Engineer: The target is a helix-turn-helix type 11 domain-containing protein from Enterobacteriaceae: MAPSPRSRSAERLVEIIIALHRNGSVNRRDLMQKFGITERTVYRDLQALSPIIEHDGKGRYQLLPTYQPCRCVHCPEANDKSSQG

The starting antibody Fv, numbered sequentially along each chain, is: VH: QVQLVQSGAEVKKPGSSVKVSCKASGYTSTLYSIHWVRQAPGQGLEWMGEISQSEDAIDYNQRFKGRVTITADESTSTAYMELSSLRSEDTAVYYCARRESVETAGFGIWGQGTLVTVSS VL: DIVMTQTPLSLSVTPGQPASISCRSSQSLSDRRVPSLFHWYLQKPGQSPQLLIYEVSDRASGVPDRFSGSGSGTDFTLKISRVEAEDVGVYYCMQMDQPPDTFGQGTKLEIK

The predicted pose of the binder on its target:
């Protein structure tokens, strides 16, 4: 296999998941440019992530609501002593 | 605006080879694969293969395996498709195509086509 | 290989009337949440093909809104709400989900 330095599938999927978790969404254009990959490759990556994302109809893919990180001052309480109940 | 300009029509004898060029002008980028599609007279479209310079990868339709060679020259923004061991059934218009942008899928940019006629 | 089957293969339409072209794939093209790389092209007489609809339902630049695409899984449809004389040509569906990329056999649209 002679892909670009950033085209290894497993490492690329991890980076996409991190971006989704951090930003809530990823854009197909940015992924293609960042990793130097084709439409076919980015589409296969996004299909592998389909259990946790959805397409918004504009080339952007966002985490399903159940997988989005908590971004409010009130996070779900899980046996936590923090003042934020 | 991106344009794909192909080499001119060719008349070939059975058993010979043909090499069709596809030169990109305007906004060019190694991100965009060049695809080759042919159309025999009165027939539909048939995908032959794809070259991606950014992935350093070539993908061939198995129907043509062994007879098709796809290459690209980044310095001249030109892709090539060579078909060997020509038969009369290879008479067709040969197109190169690529996507218009990272935001628009599919083949939004097509070359003008190159007629290759294989006859004795 | 995924076989794409278009119906009808030929269509004659009075100007101003609607037209509908179906395309069926031999395998499902999409996961539930990621749109298929399924596209429609028009090849006008004597011209290269041109992209009409990409990713099932998105119109390419410059394509009039009388063209619309829909579908999922194995069944896809191109509709023209009001056929005009400039719409004559051969319409092809195409999938890029699994190599080799494959086209439908084409639907010739004529004005009657």
């Amino acid at each position: 296999m002679a892909p670009s330095p950033r085209s290894r599938s497993a490492e690329r999927l991890v980076e996409i998941i991190i971006a989704l978790h951090r930003n809530g969404s990823v854009n197909r254009r940015d992924l293609m440019q960042k990793f130097g990959i084709t439409e076919r490759t980015v589409y296969r990556d996004l299909q592998a992530l389909s259990p946790i994302i959805e397409h918004d109809g504009k080339g952007r893919y966002q985490l399903l609501p159940t997988y989005q990180p908590c971004r409010c001052v009130h996070c779900p309480e899980a046996n936590d002593k923090s003042s934020q109940g | 605006q991106v344009q794909l300009v192909q080499s001119g029509a060719e008349v070939k004898k059975p058993g010979s080879s043909v090499k069709v060029s596809c030169k990109a002008s305007g906004y060019t980028s190694t991100l965009y694969s060049i695809h080759w599609v042919r159309q025999a007279p009165g027939q539909g479209l048939e995908w032959m293969g794809e070259i991606s310079q950014s992935e350093d990868a070539i993908d061939y339709n198995q129907r043509f395996k062994g007879r098709v060679t796809i290459t690209a020259d980044e310095s001249t923004s030109t892709a090539y498709m060579e078909l060997s061991s020509l038969r009369s059934e290879d008479t067709a218009v040969y197109y190169c195509a690529r996507r218009e942008s990272v935001e628009t899928a599919g083949f939004g940019i097509w070359g003008q086509g190159t007629l290759v006629t294989v006859s004795s | 290989d995924i076989v794409m089957t278009q119906t009808p293969l030929s269509l004659s339409v009075t100007p101003g009337q609607p037209a509908s072209i179906s395309c069926r794939s031999s395998q499902s093209l999409s996961d539930r949440r990621v749109p298929s790389l399924f596209h429609w092209y028009l090849q006008k007489p004597g011209q290269s093909p041109q992209l009409l609809i990409y990713e099932v339902s998105d119109r390419a630049s410059g394509v009039p809104d009388r063209f619309s695409g829909s579908g999922s899984g194995t069944d896809f449809t191109l509709k023209i709400s009001r056929v005009e004389a400039e719409d004559v040509g051969v319409y092809y569906c195409m999938q890029m989900d699994q190599p080799p990329d494959t086209f439908g056999q084409g639907t010739k649209l004529e004005i009657k």

All structures and binding effects here are computed predictions rather than measurements.

The first round combines heavy L31N with light P35V and D101G. Is that a stronger or weaker binder than the starting template?

Analyst: A weaker one, by prediction. In the template, heavy L31 rests against target G36, light P35 contacts target Y43 and H55, and light D101 forms a salt bridge with target R40. The variant has no reliable pose, so the cause is unclear.

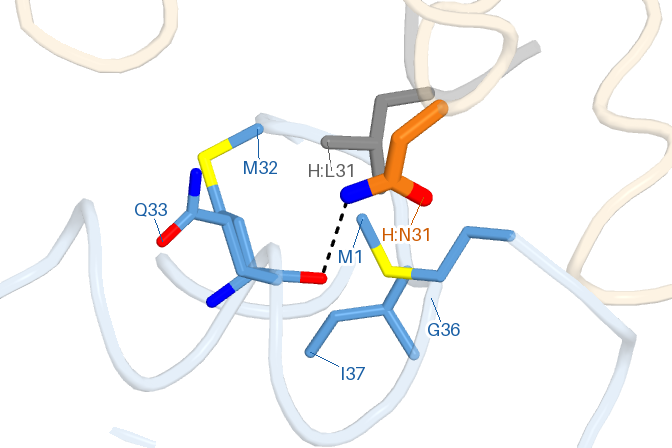
Heavy L31N near target M32, G36 and I37, with the old side chain gray, the new one orange and the target blue. Only one of the repeated predictions is pictured each time, with dashes for its possible hydrogen bonds; a bond that most other predictions lack is treated as absent in the text.

Engineer: Should I prioritize heavy E50H and E55V with light V34Y?

Analyst: No, predicted binding falls. Heavy E50 pairs with target R40, heavy E55 hydrogen-bonds to target T38 and T41, and light V34 nestles against target L46 and Y61. The new contacts are uncertain, but losing both carboxylates plausibly hurts.

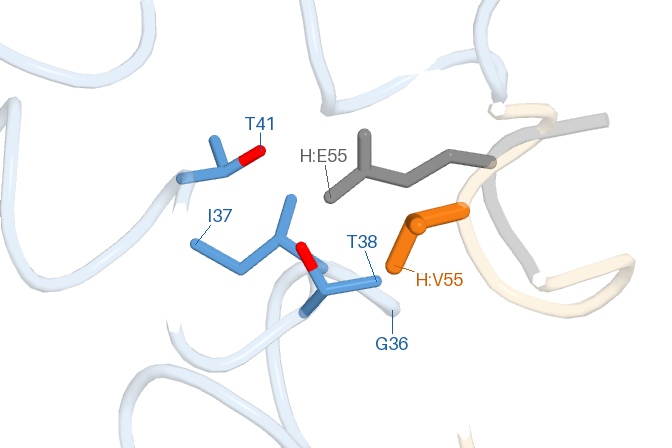
Heavy E55V, overlaid on the template's pose, near target T38 and T41.

Engineer: Say we introduce heavy E50Y and V102Q. Gain, loss or no real change?

Analyst: A predicted loss, with no dependable structure. Tyrosine lacks the charge that heavy E50 offers target R40, and glutamine puts a polar group where heavy V102 meets target R29 and M32.

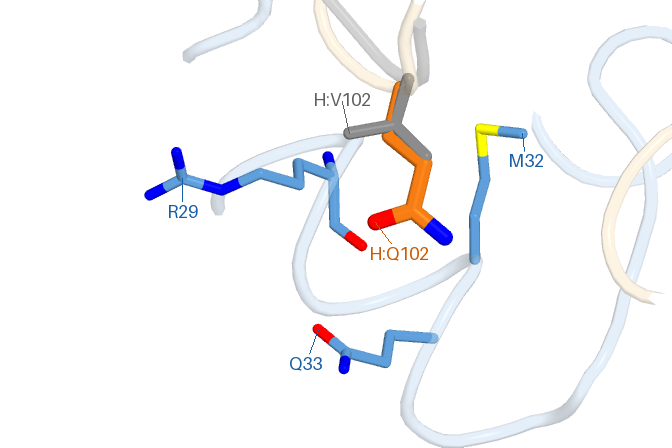
Heavy V102Q near target R29, M32 and Q33.

Engineer: How does heavy F107L with light L37H compare with the template?

Analyst: It is predicted to bind more tightly and becomes the template. Light H37 keeps leucine's packing against target E39 and Y43 and adds a hydrogen bond to that glutamate. This may explain the gain, although heavy 107, without steady target contact before or after, could act indirectly.

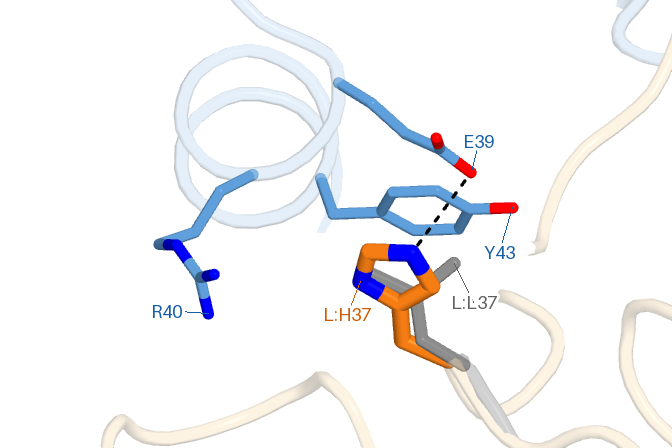
Light L37H near target E39, R40 and Y43.

Engineer: What would you expect from heavy R99Y with light V34W?

Analyst: Expect roughly unchanged binding, so the template stays. Heavy Y99 still touches target E39, giving up a salt bridge there but also removing a positive charge near target R28, effects that may cancel. Light W34 covers much the same patch as valine, including target L46 and Y61.

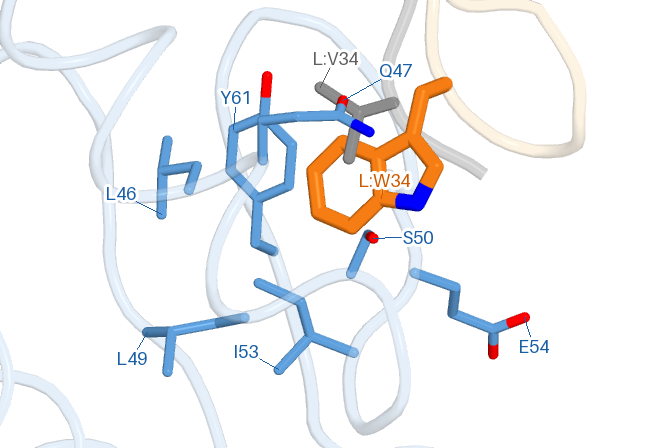
Light V34W near target L46, S50, I53 and Y61.

Engineer: True or false: with heavy E55H and light P99Y, the antibody binds less well.

Analyst: True, as modelled. Heavy H55 loses glutamate's hydrogen bonds to target T38 and T41, and neighbouring heavy S54 loses its bond to target G36. Light Y99 lies against target R40 as proline does, making the heavy mutation the likelier cause.

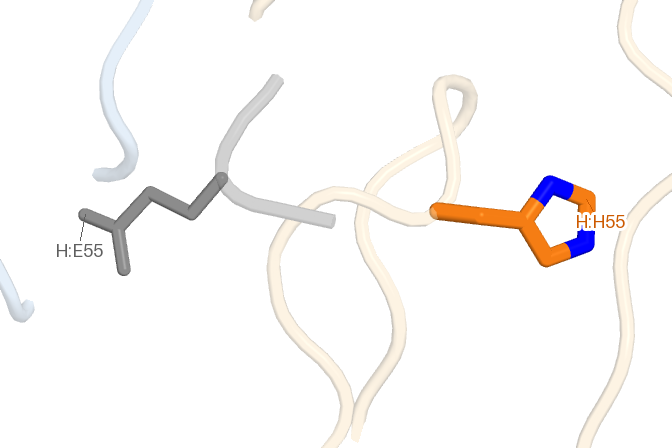
Heavy E55H, with the template overlaid on the new pose.

Engineer: Do light V34M, M96W and P99E make a stronger or weaker binder?

Analyst: Neither; predicted binding is equivalent, and the template stays. Light M34 packs much like valine, light W96 trades a backbone bond to target R40 for packing, and light E99 adds salt bridges to target R40 and R44. Hydrogen bonds lost elsewhere, to target E39 and Y43, may offset these additions.

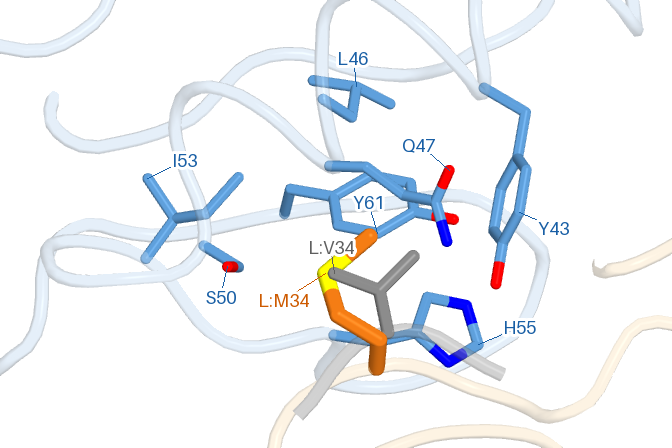
Light V34M near target Y43, L46, S50 and Y61.

Engineer: Does light D31G with R33W and P99A deserve priority?

Analyst: No, computed binding drops. In the template, light D31 and R33 both hydrogen-bond to target S50, and light P99 touches target R40. The variant cannot be placed reliably, but removing those polar side chains may loosen the first light-chain loop.

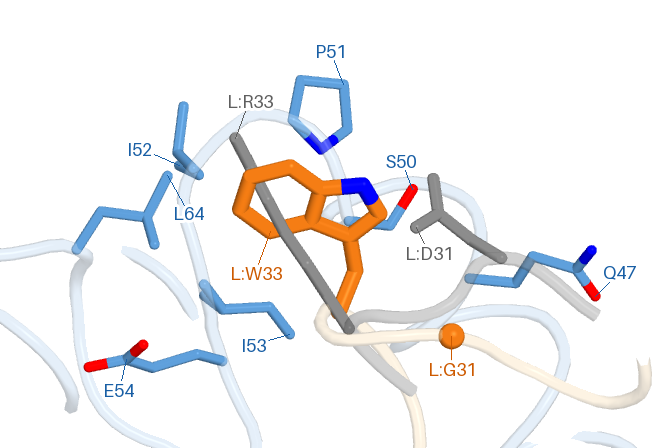
Light R33W and D31G near target S50, P51 and E54.

Engineer: Suppose we make heavy E55D and light D31N. Gain, loss or neither?

Analyst: A predicted loss, with the pose unresolved. Aspartate keeps the charge but may be too short to reach target T38 and T41. Asparagine could also alter the bond from light 31 to target S50.

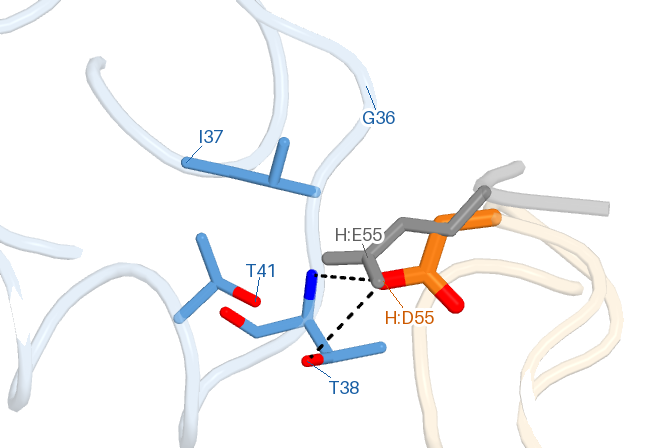
Heavy E55D near target I37, T38 and T41.

Engineer: Describe binding with light P35S and D58S.

Analyst: It is modelled as weaker than the template's. Light S35 keeps proline's contact with target H55 but loses target Y61, as does light V34. Light 58 gives up only glancing contacts, so I suspect the proline helps hold its loop in shape.

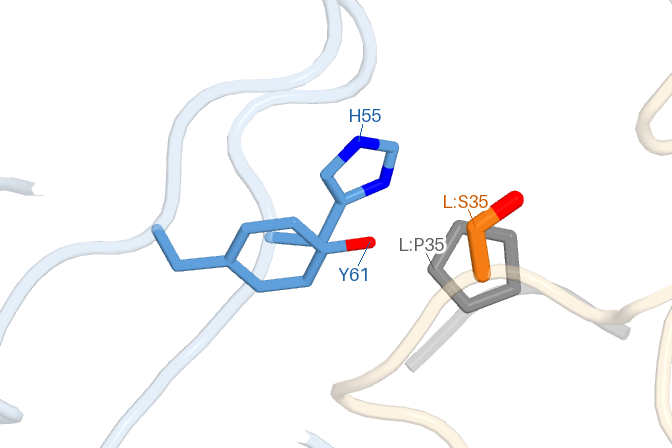
Light P35S near target H55 and Y61.

Engineer: What should I expect from heavy E55P with light R33E?

Analyst: Expect much weaker binding. No trustworthy pose emerges, but proline cannot reproduce glutamate's hydrogen bonds to target T38 and T41. Light R33 lies against target E54, which could repel an incoming glutamate.

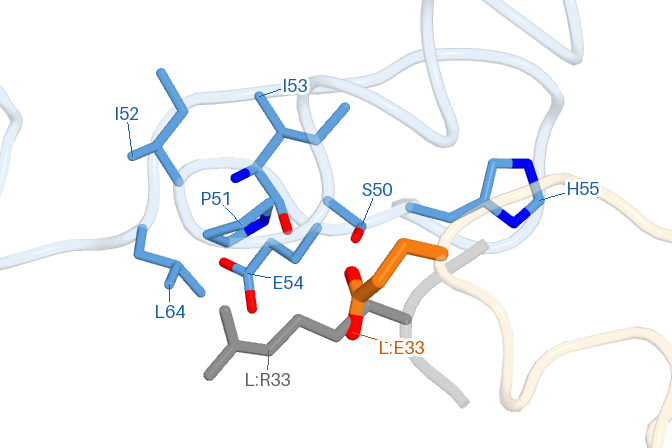
Light R33E near target S50, E54, H55 and L64.

Engineer: True or false: heavy S33N with light D101G weakens binding.

Analyst: True, and the predicted drop is large. Heavy S33 only grazes target T38, whereas light D101 forms a salt bridge with target R40 that glycine cannot make. With the new geometry uncertain, crowding by asparagine is also possible.

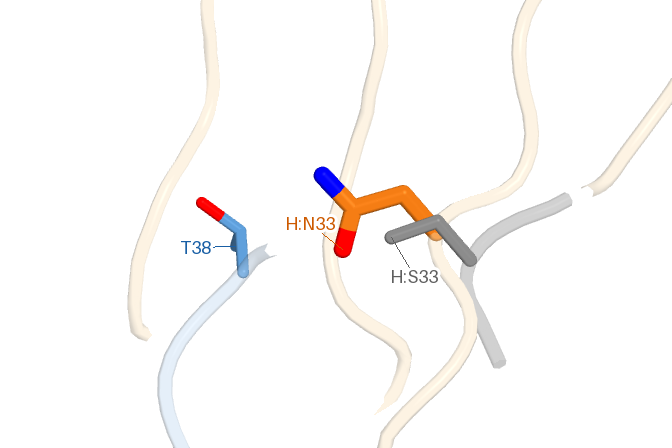
Heavy S33N near target T38.

Engineer: Stronger or weaker with heavy V102Q and light E55L?

Analyst: Far weaker, by prediction. Heavy V102 touches target R29, while light E55 pairs with target R28 and hydrogen-bonds to target Y43. Leucine can do neither, though without a credible pose or separate mutations the blame stays open.

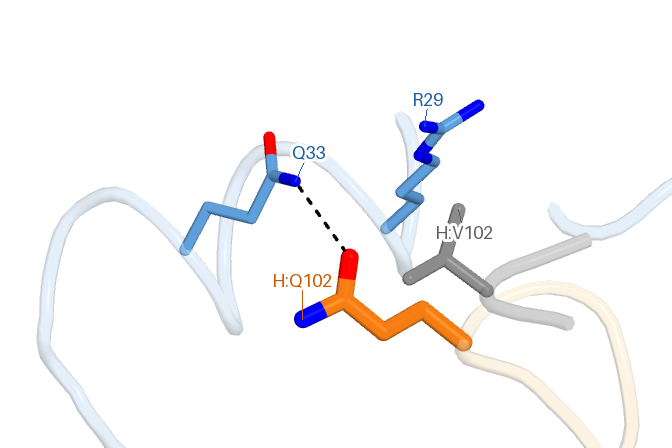
Heavy V102Q near target R29 and Q33.

Engineer: Should I prioritize heavy A105K with light Y54W?

Analyst: No, predicted binding falls sharply. Heavy A105 brushes target R28, E39 and Y43, and light Y54, in the framework, brushes target K58. Larger side chains may not fit, but their placement is too uncertain to tell.

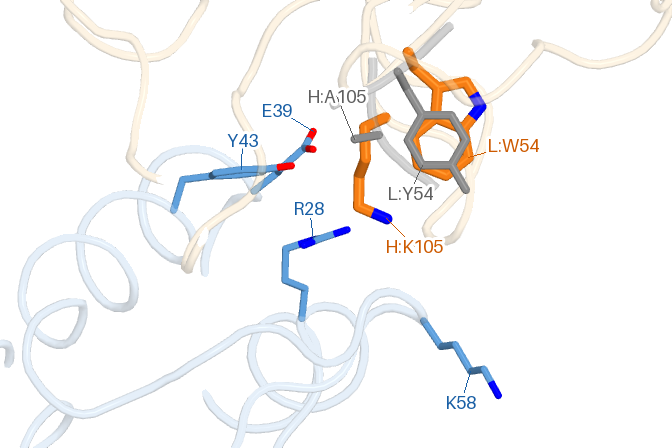
Heavy A105K and light Y54W near target R28, E39, Y43 and K58.

Engineer: Say we combine heavy S52A and V102M with light M96Q. Gain, loss or no change?

Analyst: A large predicted gain, and this becomes the template. Heavy M102 keeps valine's contact with target R29 and extends to Q33, while heavy A52 settles against target T38, which serine only skims. Light 96 loses its backbone bond to target R40. Improved packing is a plausible reason, but no mutation can be credited alone.

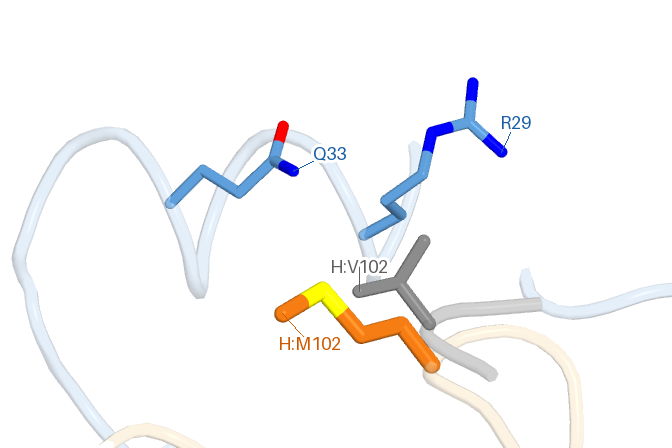
Heavy V102M near target R29 and Q33.

Engineer: How does heavy A105S with light P99I compare with that template?

Analyst: It binds more tightly in the prediction, and both mutations carry forward. Light I99 lies against target R40 as proline does, and heavy 105 remains at the edge of contact. Small gains and losses elsewhere don't clearly explain the improvement.

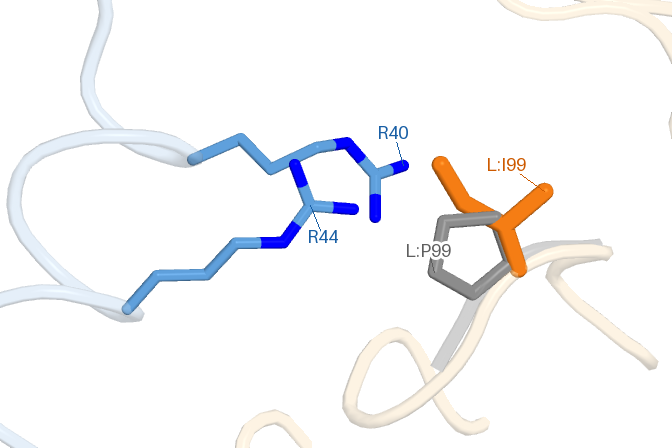
Light P99I near target R40 and R44.

Engineer: What would you expect from heavy L31G and M102V with light H37R?

Analyst: Expect far weaker binding. Glycine removes nearly all of heavy L31's packing against target M32, Q33, G36 and I37, and heavy V102 retains only target R29. Light R37 gains a salt bridge to target E39 but brings positive charge near target R40. Both lost packing and repulsion may contribute.

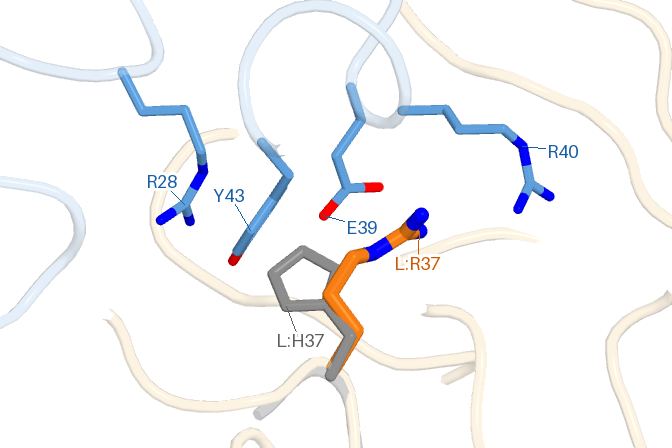
Light H37R near target E39, R40 and Y43.

Engineer: True or false: heavy E55S with A57W binds less well than the template.

Analyst: True, by a wide predicted margin. Heavy S55 loses glutamate's salt bridge to target R6 and its hydrogen bonds to target T38 and T41. Heavy 57 goes from grazing target R6 to resting against T38, which apparently cannot compensate.

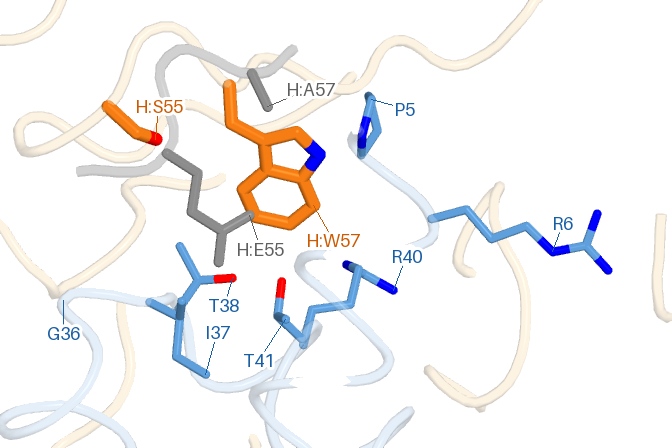
Heavy E55S and A57W near target R6, T38 and T41.

Engineer: Which design comes out best overall?

Analyst: The one with heavy S52A, V102M, A105S and F107L and light L37H, M96Q and P99I. It is predicted to bind far better than the start, with moderate confidence in its interface: VH: QVQLVQSGAEVKKPGSSVKVSCKASGYTSTLYSIHWVRQAPGQGLEWMGEIAQSEDAIDYNQRFKGRVTITADESTSTAYMELSSLRSEDTAVYYCARRESMETSGLGIWGQGTLVTVSS VL: DIVMTQTPLSLSVTPGQPASISCRSSQSLSDRRVPSHFHWYLQKPGQSPQLLIYEVSDRASGVPDRFSGSGSGTDFTLKISRVEAEDVGVYYCMQQDQIPDTFGQGTKLEIK

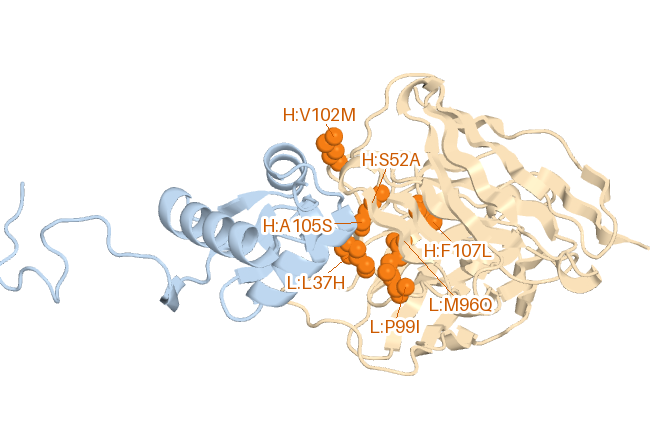
The final complex, with the target pale blue, the binder pale orange and the mutated side chains as orange spheres.

Engineer: What does this target want from a binder?

Analyst: The predictions favor acidic side chains facing its arginines: heavy E50 and light D101 at target R40, light E55 at target R28, and heavy E103 at target R29. They also favor heavy E55 beside target R6, T38 and T41; every round replacing it fares worse, even with aspartate.

For packing, they favor heavy L31 and M102 around target M32, light V34 against target L46 and Y61, and light I99 along target R40. Light 34 appears to tolerate larger hydrophobic residues. Light H37 offers both packing and a hydrogen bond to target E39, while light R33 and P35 hold the region around target H55.

They disfavor removing those acids, stripping the packing side chains, glutamine at heavy 102, and positive residues at light 37 or heavy 105. Since every round combines mutations, each preference remains an inference.